Engineer: What surface does the nanobody cover on this ubiquitin-like domain-containing protein from Chlamydomonadales? These are the sequences.

Target: MDEGESINVRFRHAAGDLGPFAFSEASSVQVLKDKVFAEWPKDGLWSKEPPSQPADVRLIISGKFLDSAKQLKEYKRDMGEVKPDTVVTMLVHIRPQPAPTKQQGTQTPQKQEQKGCGCIIC

Starting nanobody: QVQLQESGGGLVQAGGSLRLSCAVSGIDSNKLVFYWYRQAPGKQRELVAIITNDGETDYADSAKGRFTISRDNTKNTVYLQMDNLKPEDTAVYYCNAVYNLRFYWGQGTQVTVSS

Co-folded model of the target and the binder:
């Protein structure tokens, strides 16, 4: 039987730690990713690898990626002994910057005289 | 004392290939998450590839289709196979591993791709 317990999670990155923050054990991993994205510091070492969107945040526990659609409680076996005051630590992997969105705003200047290529315009 | 040592870098012509190795000592590699990073002069360090302890991988868009990260736990070694190299791949490549929530870095190996 699940009581909908709250789990305190700290997110560890080479730039430092975020949190801890409390989440319902019924929260999806996506909720955690959204929180990490929203709380990502904008200064110091954190500004060197920022996520551009929540999907860029990938979480790791016990050396394995978490599936965004699964609930946090599905990973309880990977958390070790979890008491109400325990802080579970997850690693944060930030997906490398994807290729720039071609049409969303940066590549529409009229400066494309010689670049006429999809590859041709480029 | 976990130690990572990269090797396999060097000078290569555009279109060529290199295989980087990262030898691990001081711990059993099967428990590690491994990364390859690179840093070109004047640019920020960027992730190239990651391999989890169960073998799942992810790649930077700039590396997809050209680079392959792999591991051989019997040799305590992680590899980065780099094919179809381009001048913009020129950088120092670093092996990075995470064990027990601690980060370990190698010293880096230079890859230079001439046009």
């Amino acid at each position: 039987m699940d009581e909908g317990e709250s789990i305190n999670v700290r997110f560890r990155h080479a730039a430092g730690d975020l949190g801890p923050f409390a989440f319902s054990e019924a929260s999806s991993v996506q909720v955690l990713k959204d929180k990490v994205f929203a709380e990502w510091p904008k200064d110091g070492l954190w500004s060197k690898e920022p996520p551009s969107q929540p999907a860029d945040v990938r979480l790791i526990i016990s050396g394995k990626f978490l599936d965004s659609a699964k609930q946090l409680k599905e990973y309880k076996r990977d958390m070790g002994e979890v008491k109400p005051d325990t802080v579970v630590t997850m690693l944060v992997h930030i997906r490398p910057q994807p290729a720039p969105t071609k049409q969303q705003g940066t590549q529409t200047p009229q400066k494309q005289e010689q670049k006429g290529c999809g590859c041709i315009i480029c | 004392q976990v130690q990572l040592q990269e090797s396999g870098g060097g000078l290569v012509q555009a279109g060529g290939s290199l295989r980087l190795s990262c030898a691990v000592s001081g711990i059993d590699s099967n428990k590690l998450v491994f990364y390859w990073y690179r840093q070109a002069p004047g640019k920020q360090r960027e992730l190239v590839a990651i391999i989890t302890n169960d073998g799942e991988t992810d790649y930077a868009d700039s590396a997809k289709g050209r680079f392959t990260i792999s591991r051989d736990n019997t040799k305590n070694t992680v590899y980065l196979q780099m094919d179809n190299l381009k001048p913009e791949d020129t950088a120092v490549y670093y092996c990075n591993a995470v064990y027990n929530l601690r980060f370990y870095w190698g010293q880096g190996t230079q890859v230079t791709v001439s046009s």

Analyst: It covers a face of the target's sheet, including R58, I60, L91 and H93, the adjoining loop from S62 to F65, and the stretch around P96. Numbering runs sequentially along each chain and follows no antibody scheme. All structures and binding outcomes here are computed, not measured. Each mutant is compared with the reference, the best design so far.

Engineer: What does D54→S in the nanobody's CDR2 do?

Analyst: Predicted binding is reduced. D54 rests against the target's K64, where a negative charge plausibly suits the lysine. Serine is shorter and neutral, but the mutant has no reliable pose to confirm that explanation.

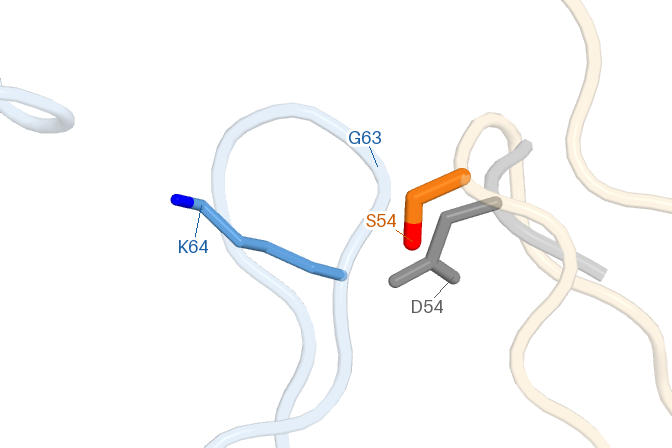
D54→S near target G63 and K64, with the old side chain gray, the new one orange and target residues blue. Each close-up shows one of several predicted models, with close polar atoms joined by dashes; the discussion ignores those that don't recur across predictions.

Engineer: And I50→K, also in CDR2?

Analyst: It ranks far lower. I50 lies against the target's F65 and H93. The lysine mutant cannot be placed with confidence, possibly because burying a charge beside those rings is costly.

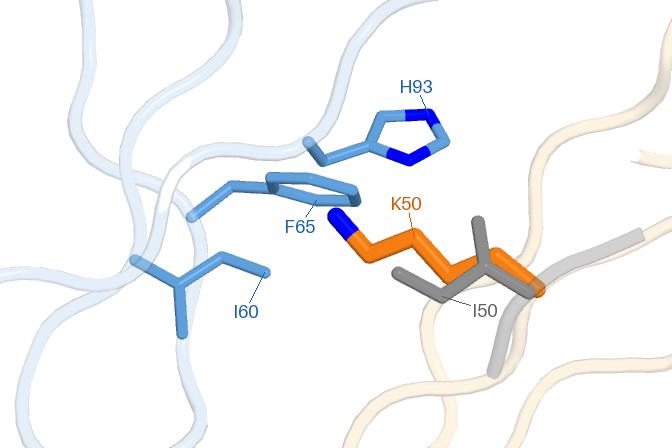
I50→K laid onto the reference pose, with target I60, F65 and H93.

Engineer: How does L101→I in CDR3 fare?

Analyst: Predicted binding is essentially unchanged. Leucine touches the target's T89 and L91. Isoleucine keeps T89 and trades L91 for contact with R12, including a backbone hydrogen bond, while nanobody Q44 reaches target K48. The exchange appears even, and the reference keeps leucine.

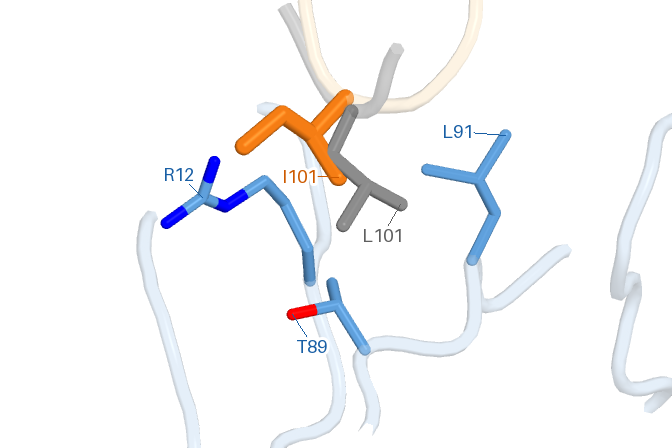
L101→I with target R12, T89 and L91.

Engineer: What about I50→H?

Analyst: This is predicted to be severely damaging, and no dependable pose emerges. Histidine can be neutral, but its flat, polar ring is probably a poor substitute for isoleucine against the target's F65 and H93.

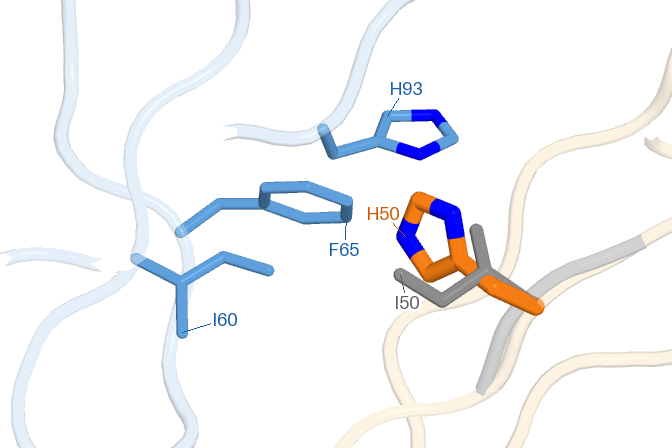
I50→H laid onto the reference pose, with target I60, F65 and H93.

Engineer: What happens with V33→D in CDR1?

Analyst: The mutant underperforms heavily in silico. V33 sits against the target's G63, which has no side chain to pair with a charge. Aspartate may give up water there for little return, though its placement is uncertain.

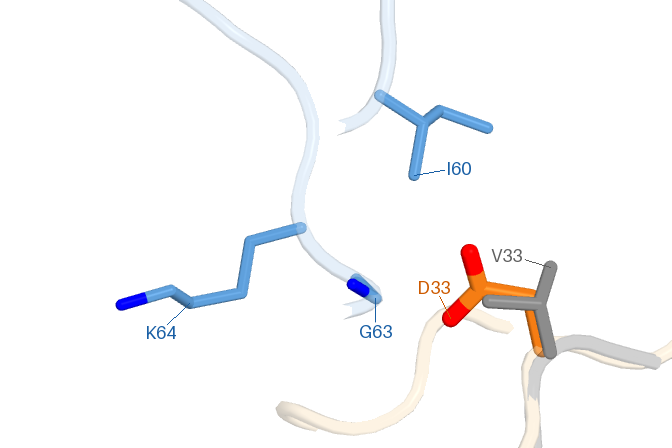
V33→D laid onto the reference pose, with target I60, G63 and K64.

Engineer: And I50→R?

Analyst: Predicted binding falls sharply, again without a trustworthy pose. Arginine replaces the compact hydrocarbon against target F65 and H93 with a long, charged group, near the target's own R58. Poor tolerance of polar side chains would fit all the substitutions here so far.

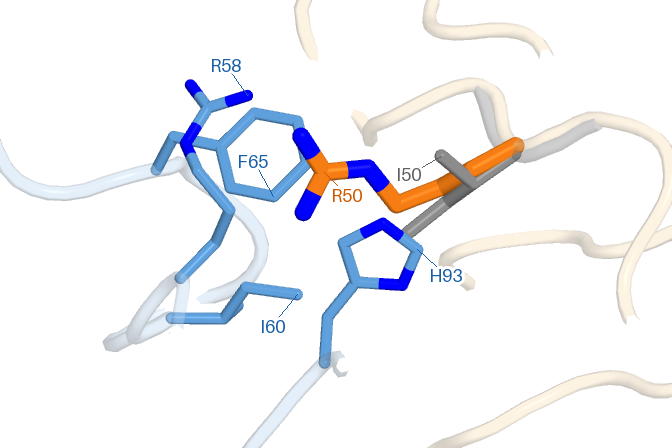
I50→R laid onto the reference pose, with target R58, I60, F65 and H93.

Engineer: What does Y35→W in CDR1 bring?

Analyst: It ranks higher and becomes the reference. Tyrosine grazes the target's I60 and H93, and tryptophan grazes only H93. Elsewhere, nanobody V33 gains contact with target I60, and Q44 with target K48. The larger ring may therefore help indirectly, by adjusting how its neighbours sit.

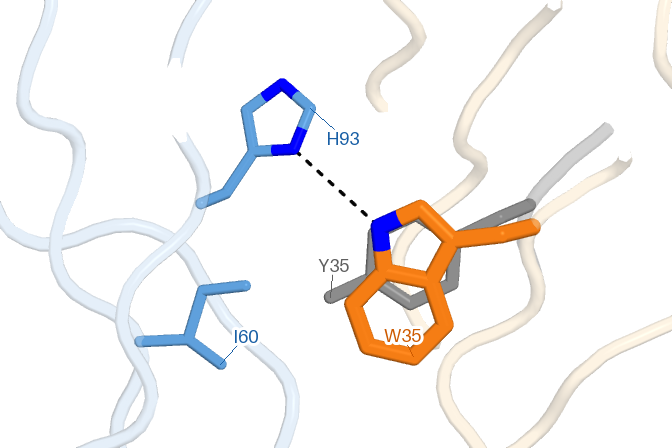
Y35→W with target I60 and H93.

Engineer: With W35 in place, how does V33→D do?

Analyst: It is predicted to be very damaging here too. Valine now touches the target's I60 as well as G63, while aspartate yields no credible pose. That suggests a nonpolar site that disfavors a carboxylate in either background.

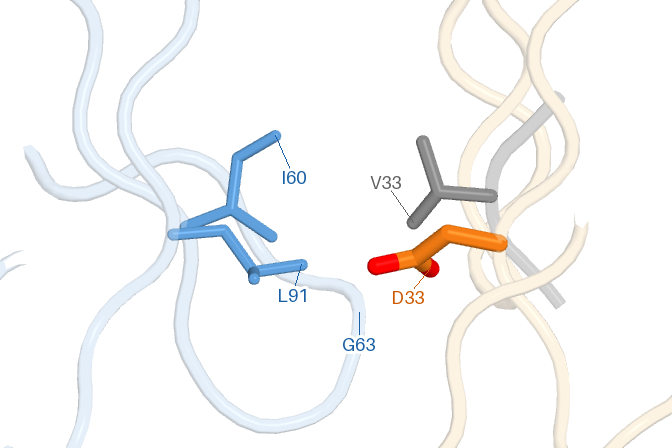
V33→D with target I60, G63 and L91.

Engineer: What about I50→L?

Analyst: The mutation is predicted to be tolerated, without a gain, so I50 stays. Leucine keeps the contacts with target F65 and H93, although framework A60 loses target P96. Given the lysine, histidine and arginine results, hydrophobic character seems to matter more than exact branching.

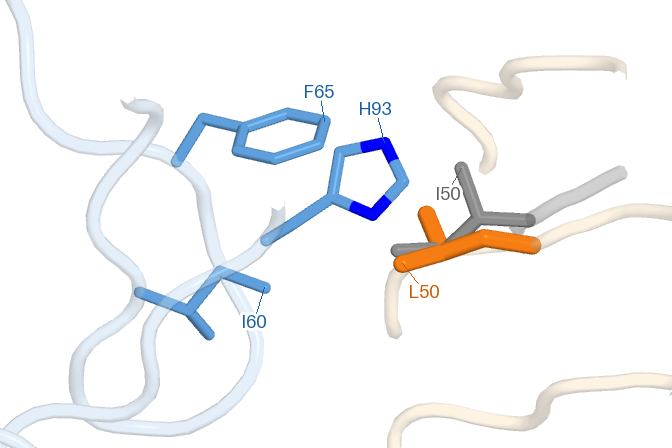
I50→L with target I60, F65 and H93.

Engineer: How does D54→E compare?

Analyst: It ranks lower. Glutamate still touches the target's K64, and nanobody E56 gains a hydrogen bond to the backbone of target F65. However, E56 loses its salt bridge to target R58, N53 its hydrogen bond to the target's S62 backbone, and V33 its contact with target G63. Charge alone seems insufficient, and the extra length may unsettle the loop.

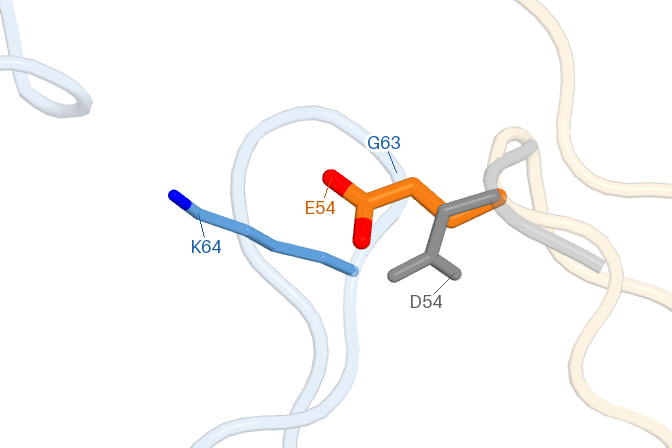
D54→E with target G63 and K64.

Engineer: And D54→Y?

Analyst: Predicted binding is reduced. Tyrosine reaches the target's G63 as well as K64, but the nanobody's V33 loses target G63, Q44 loses target K48, and N53 loses its bond to the target's S62 backbone. The ring appears to gain contact at the expense of others.

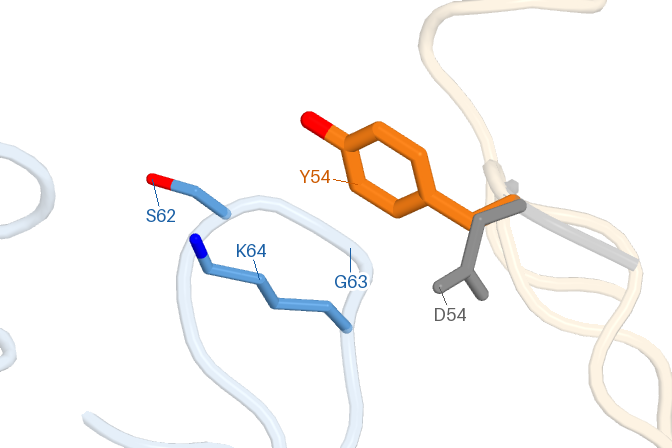
D54→Y with target S62, G63 and K64.

Engineer: What comes of K31→F in CDR1?

Analyst: It outperforms in silico and is carried forward alongside W35. Neither lysine nor phenylalanine touches the target consistently in this comparison. The pose shifts, but the contacts do not explain the gain.

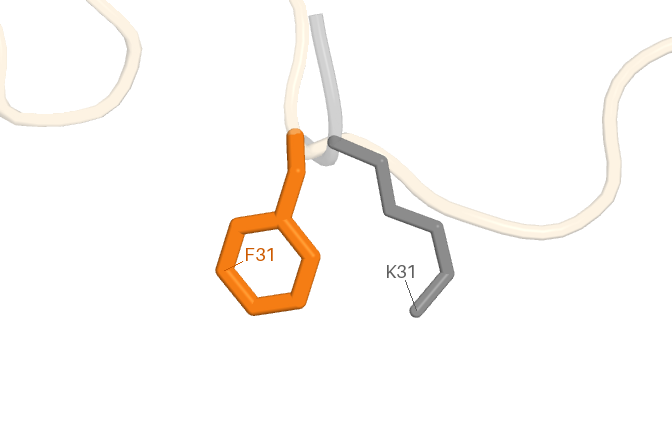
K31→F, with no target residue close enough to be drawn.

Engineer: And its neighbour, N30→G?

Analyst: Predicted binding is improved, and G30 joins the reference. Neither residue makes lasting contact with the target. The pose moves, and framework D61 loses target P98. Glycine allows backbone angles that other residues resist, so it may let CDR1 settle differently, but that is conjecture.

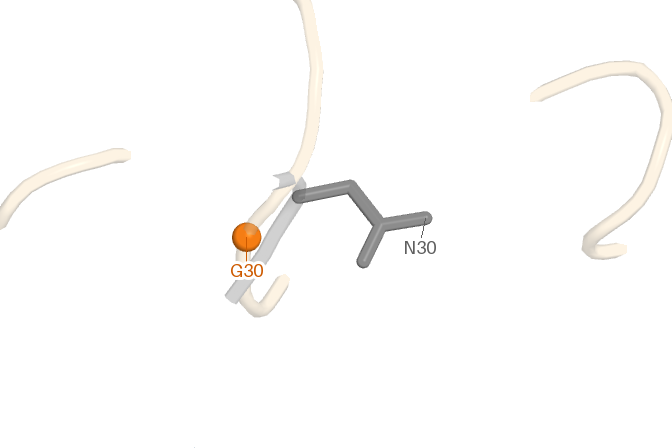
N30→G, with no target residue close enough to be drawn.

Engineer: What does D54→G do on this background?

Analyst: It ranks much lower. The contact with target K64 disappears, and glycine only brushes G63. In a shifted pose, nanobody T52 and E56 gain hydrogen bonds to the target backbone at G63 and F65, respectively. But V33 leaves target G63, N53 loses its backbone bond to that glycine, and E56 loses its salt bridge to target R58. Aspartate's size and charge together may hold CDR2 in register.

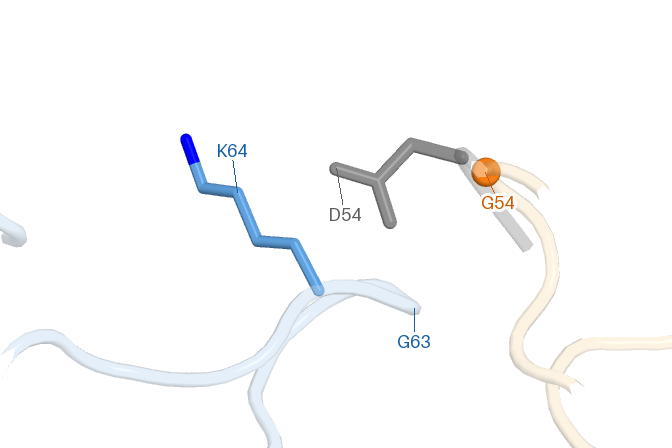
D54→G with target G63 and K64.

Engineer: How about R102→E in CDR3?

Analyst: The ranking stays about level, so R102 remains. Arginine has no persistent target contact, and glutamate only skims the target's R12 as the pose shifts. Opposite charges this loosely associated probably contribute little.

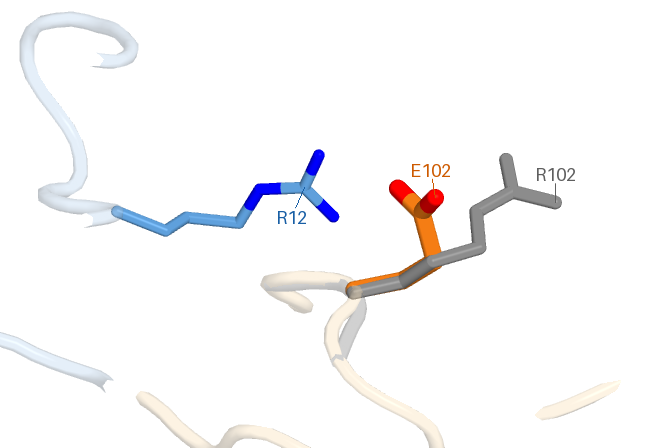
R102→E near target R12, with the old nanobody laid onto the new pose.

Engineer: What happens with F31→N?

Analyst: Predicted binding is about the same. In the current reference, which includes G30, F31 lies against the target's S62 and G63. Asparagine keeps both and adds a hydrogen bond to the S62 backbone. An aromatic ring seems unnecessary here, though the reference retains it.

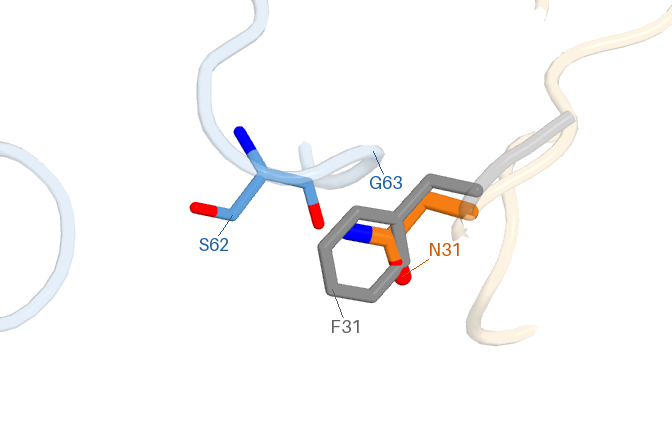
F31→N with target S62 and G63.

Engineer: And F31→H?

Analyst: It is predicted to be tolerated but does not displace the reference. Histidine touches the target's S62 and hydrogen bonds to its backbone, while giving up G63. The pose shifts, and nanobody D61 gains a bond to the backbone of target A99. As with asparagine, added hydrogen bonding brings no evident benefit.

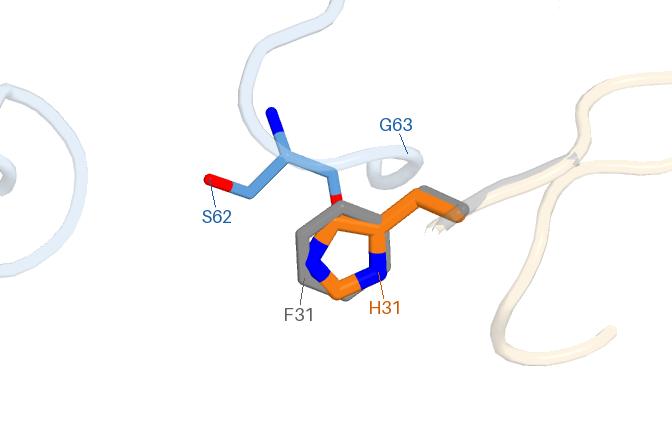
F31→H with target S62 and G63.

Engineer: What about N53→I in CDR2?

Analyst: Predicted binding is effectively unchanged, and N53 stays. Both residues touch the target's G63 and form a backbone-to-backbone hydrogen bond with it, which may explain why the side chain can vary. Isoleucine also reaches target K64. Meanwhile, nanobody F31 loses target G63, and D61 bonds to the target's A99 backbone.

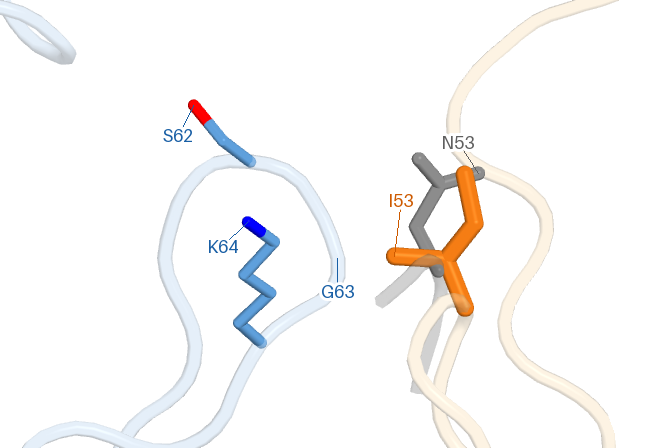
N53→I with target S62, G63 and K64.

Engineer: Which design is best overall?

Analyst: The one carrying Y35→W, K31→F and N30→G. It ranks far above the start, and its interface is predicted with confidence.

Final nanobody: QVQLQESGGGLVQAGGSLRLSCAVSGIDSGFLVFWWYRQAPGKQRELVAIITNDGETDYADSAKGRFTISRDNTKNTVYLQMDNLKPEDTAVYYCNAVYNLRFYWGQGTQVTVSS

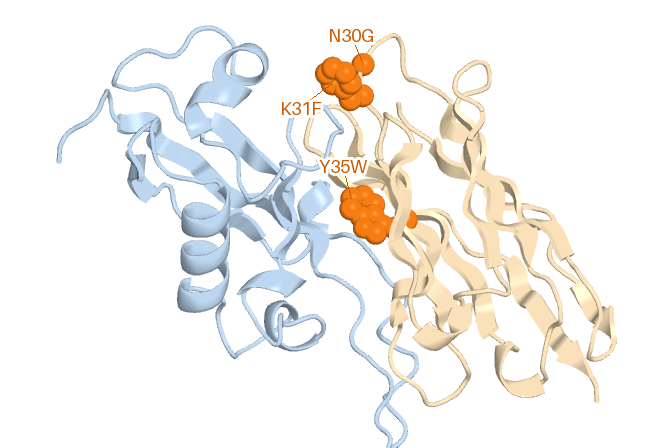
The final complex, with the target pale blue, the nanobody pale orange and side chains that differ from the start as orange spheres.

Engineer: So what does this target want from a binder?

Analyst: The predictions favor a nonpolar centre: nanobody V33 against target I60 and G63, and isoleucine or leucine at 50 against target F65 and H93. Tryptophan is preferred to tyrosine at 35, and hydrogen bonds to target H93 in the final model.

Around that centre, they favor aspartate at 54 beside target K64, and a backbone at 53 that pairs with target G63. Glycine is favored over asparagine at 30. At 31, phenylalanine ranks above lysine, and asparagine or histidine does about as well once G30 is present.

The final model also has salt bridges from nanobody E56 and D58 to target R58 and R95, respectively. Framework Y37 bonds to target E49, while L47 and A60 meet target P96. In CDR3, V98, L101 and F103 cover the target's L91, T89 and R12 to A14. Of these supporting positions, only 101 is varied, and it accepts isoleucine.

The predictions argue against aspartate at 33, lysine, arginine or histidine at 50, and replacing D54, especially with glycine. New contacts seem to count for little when they disturb the fit around the target's S62 to F65 loop.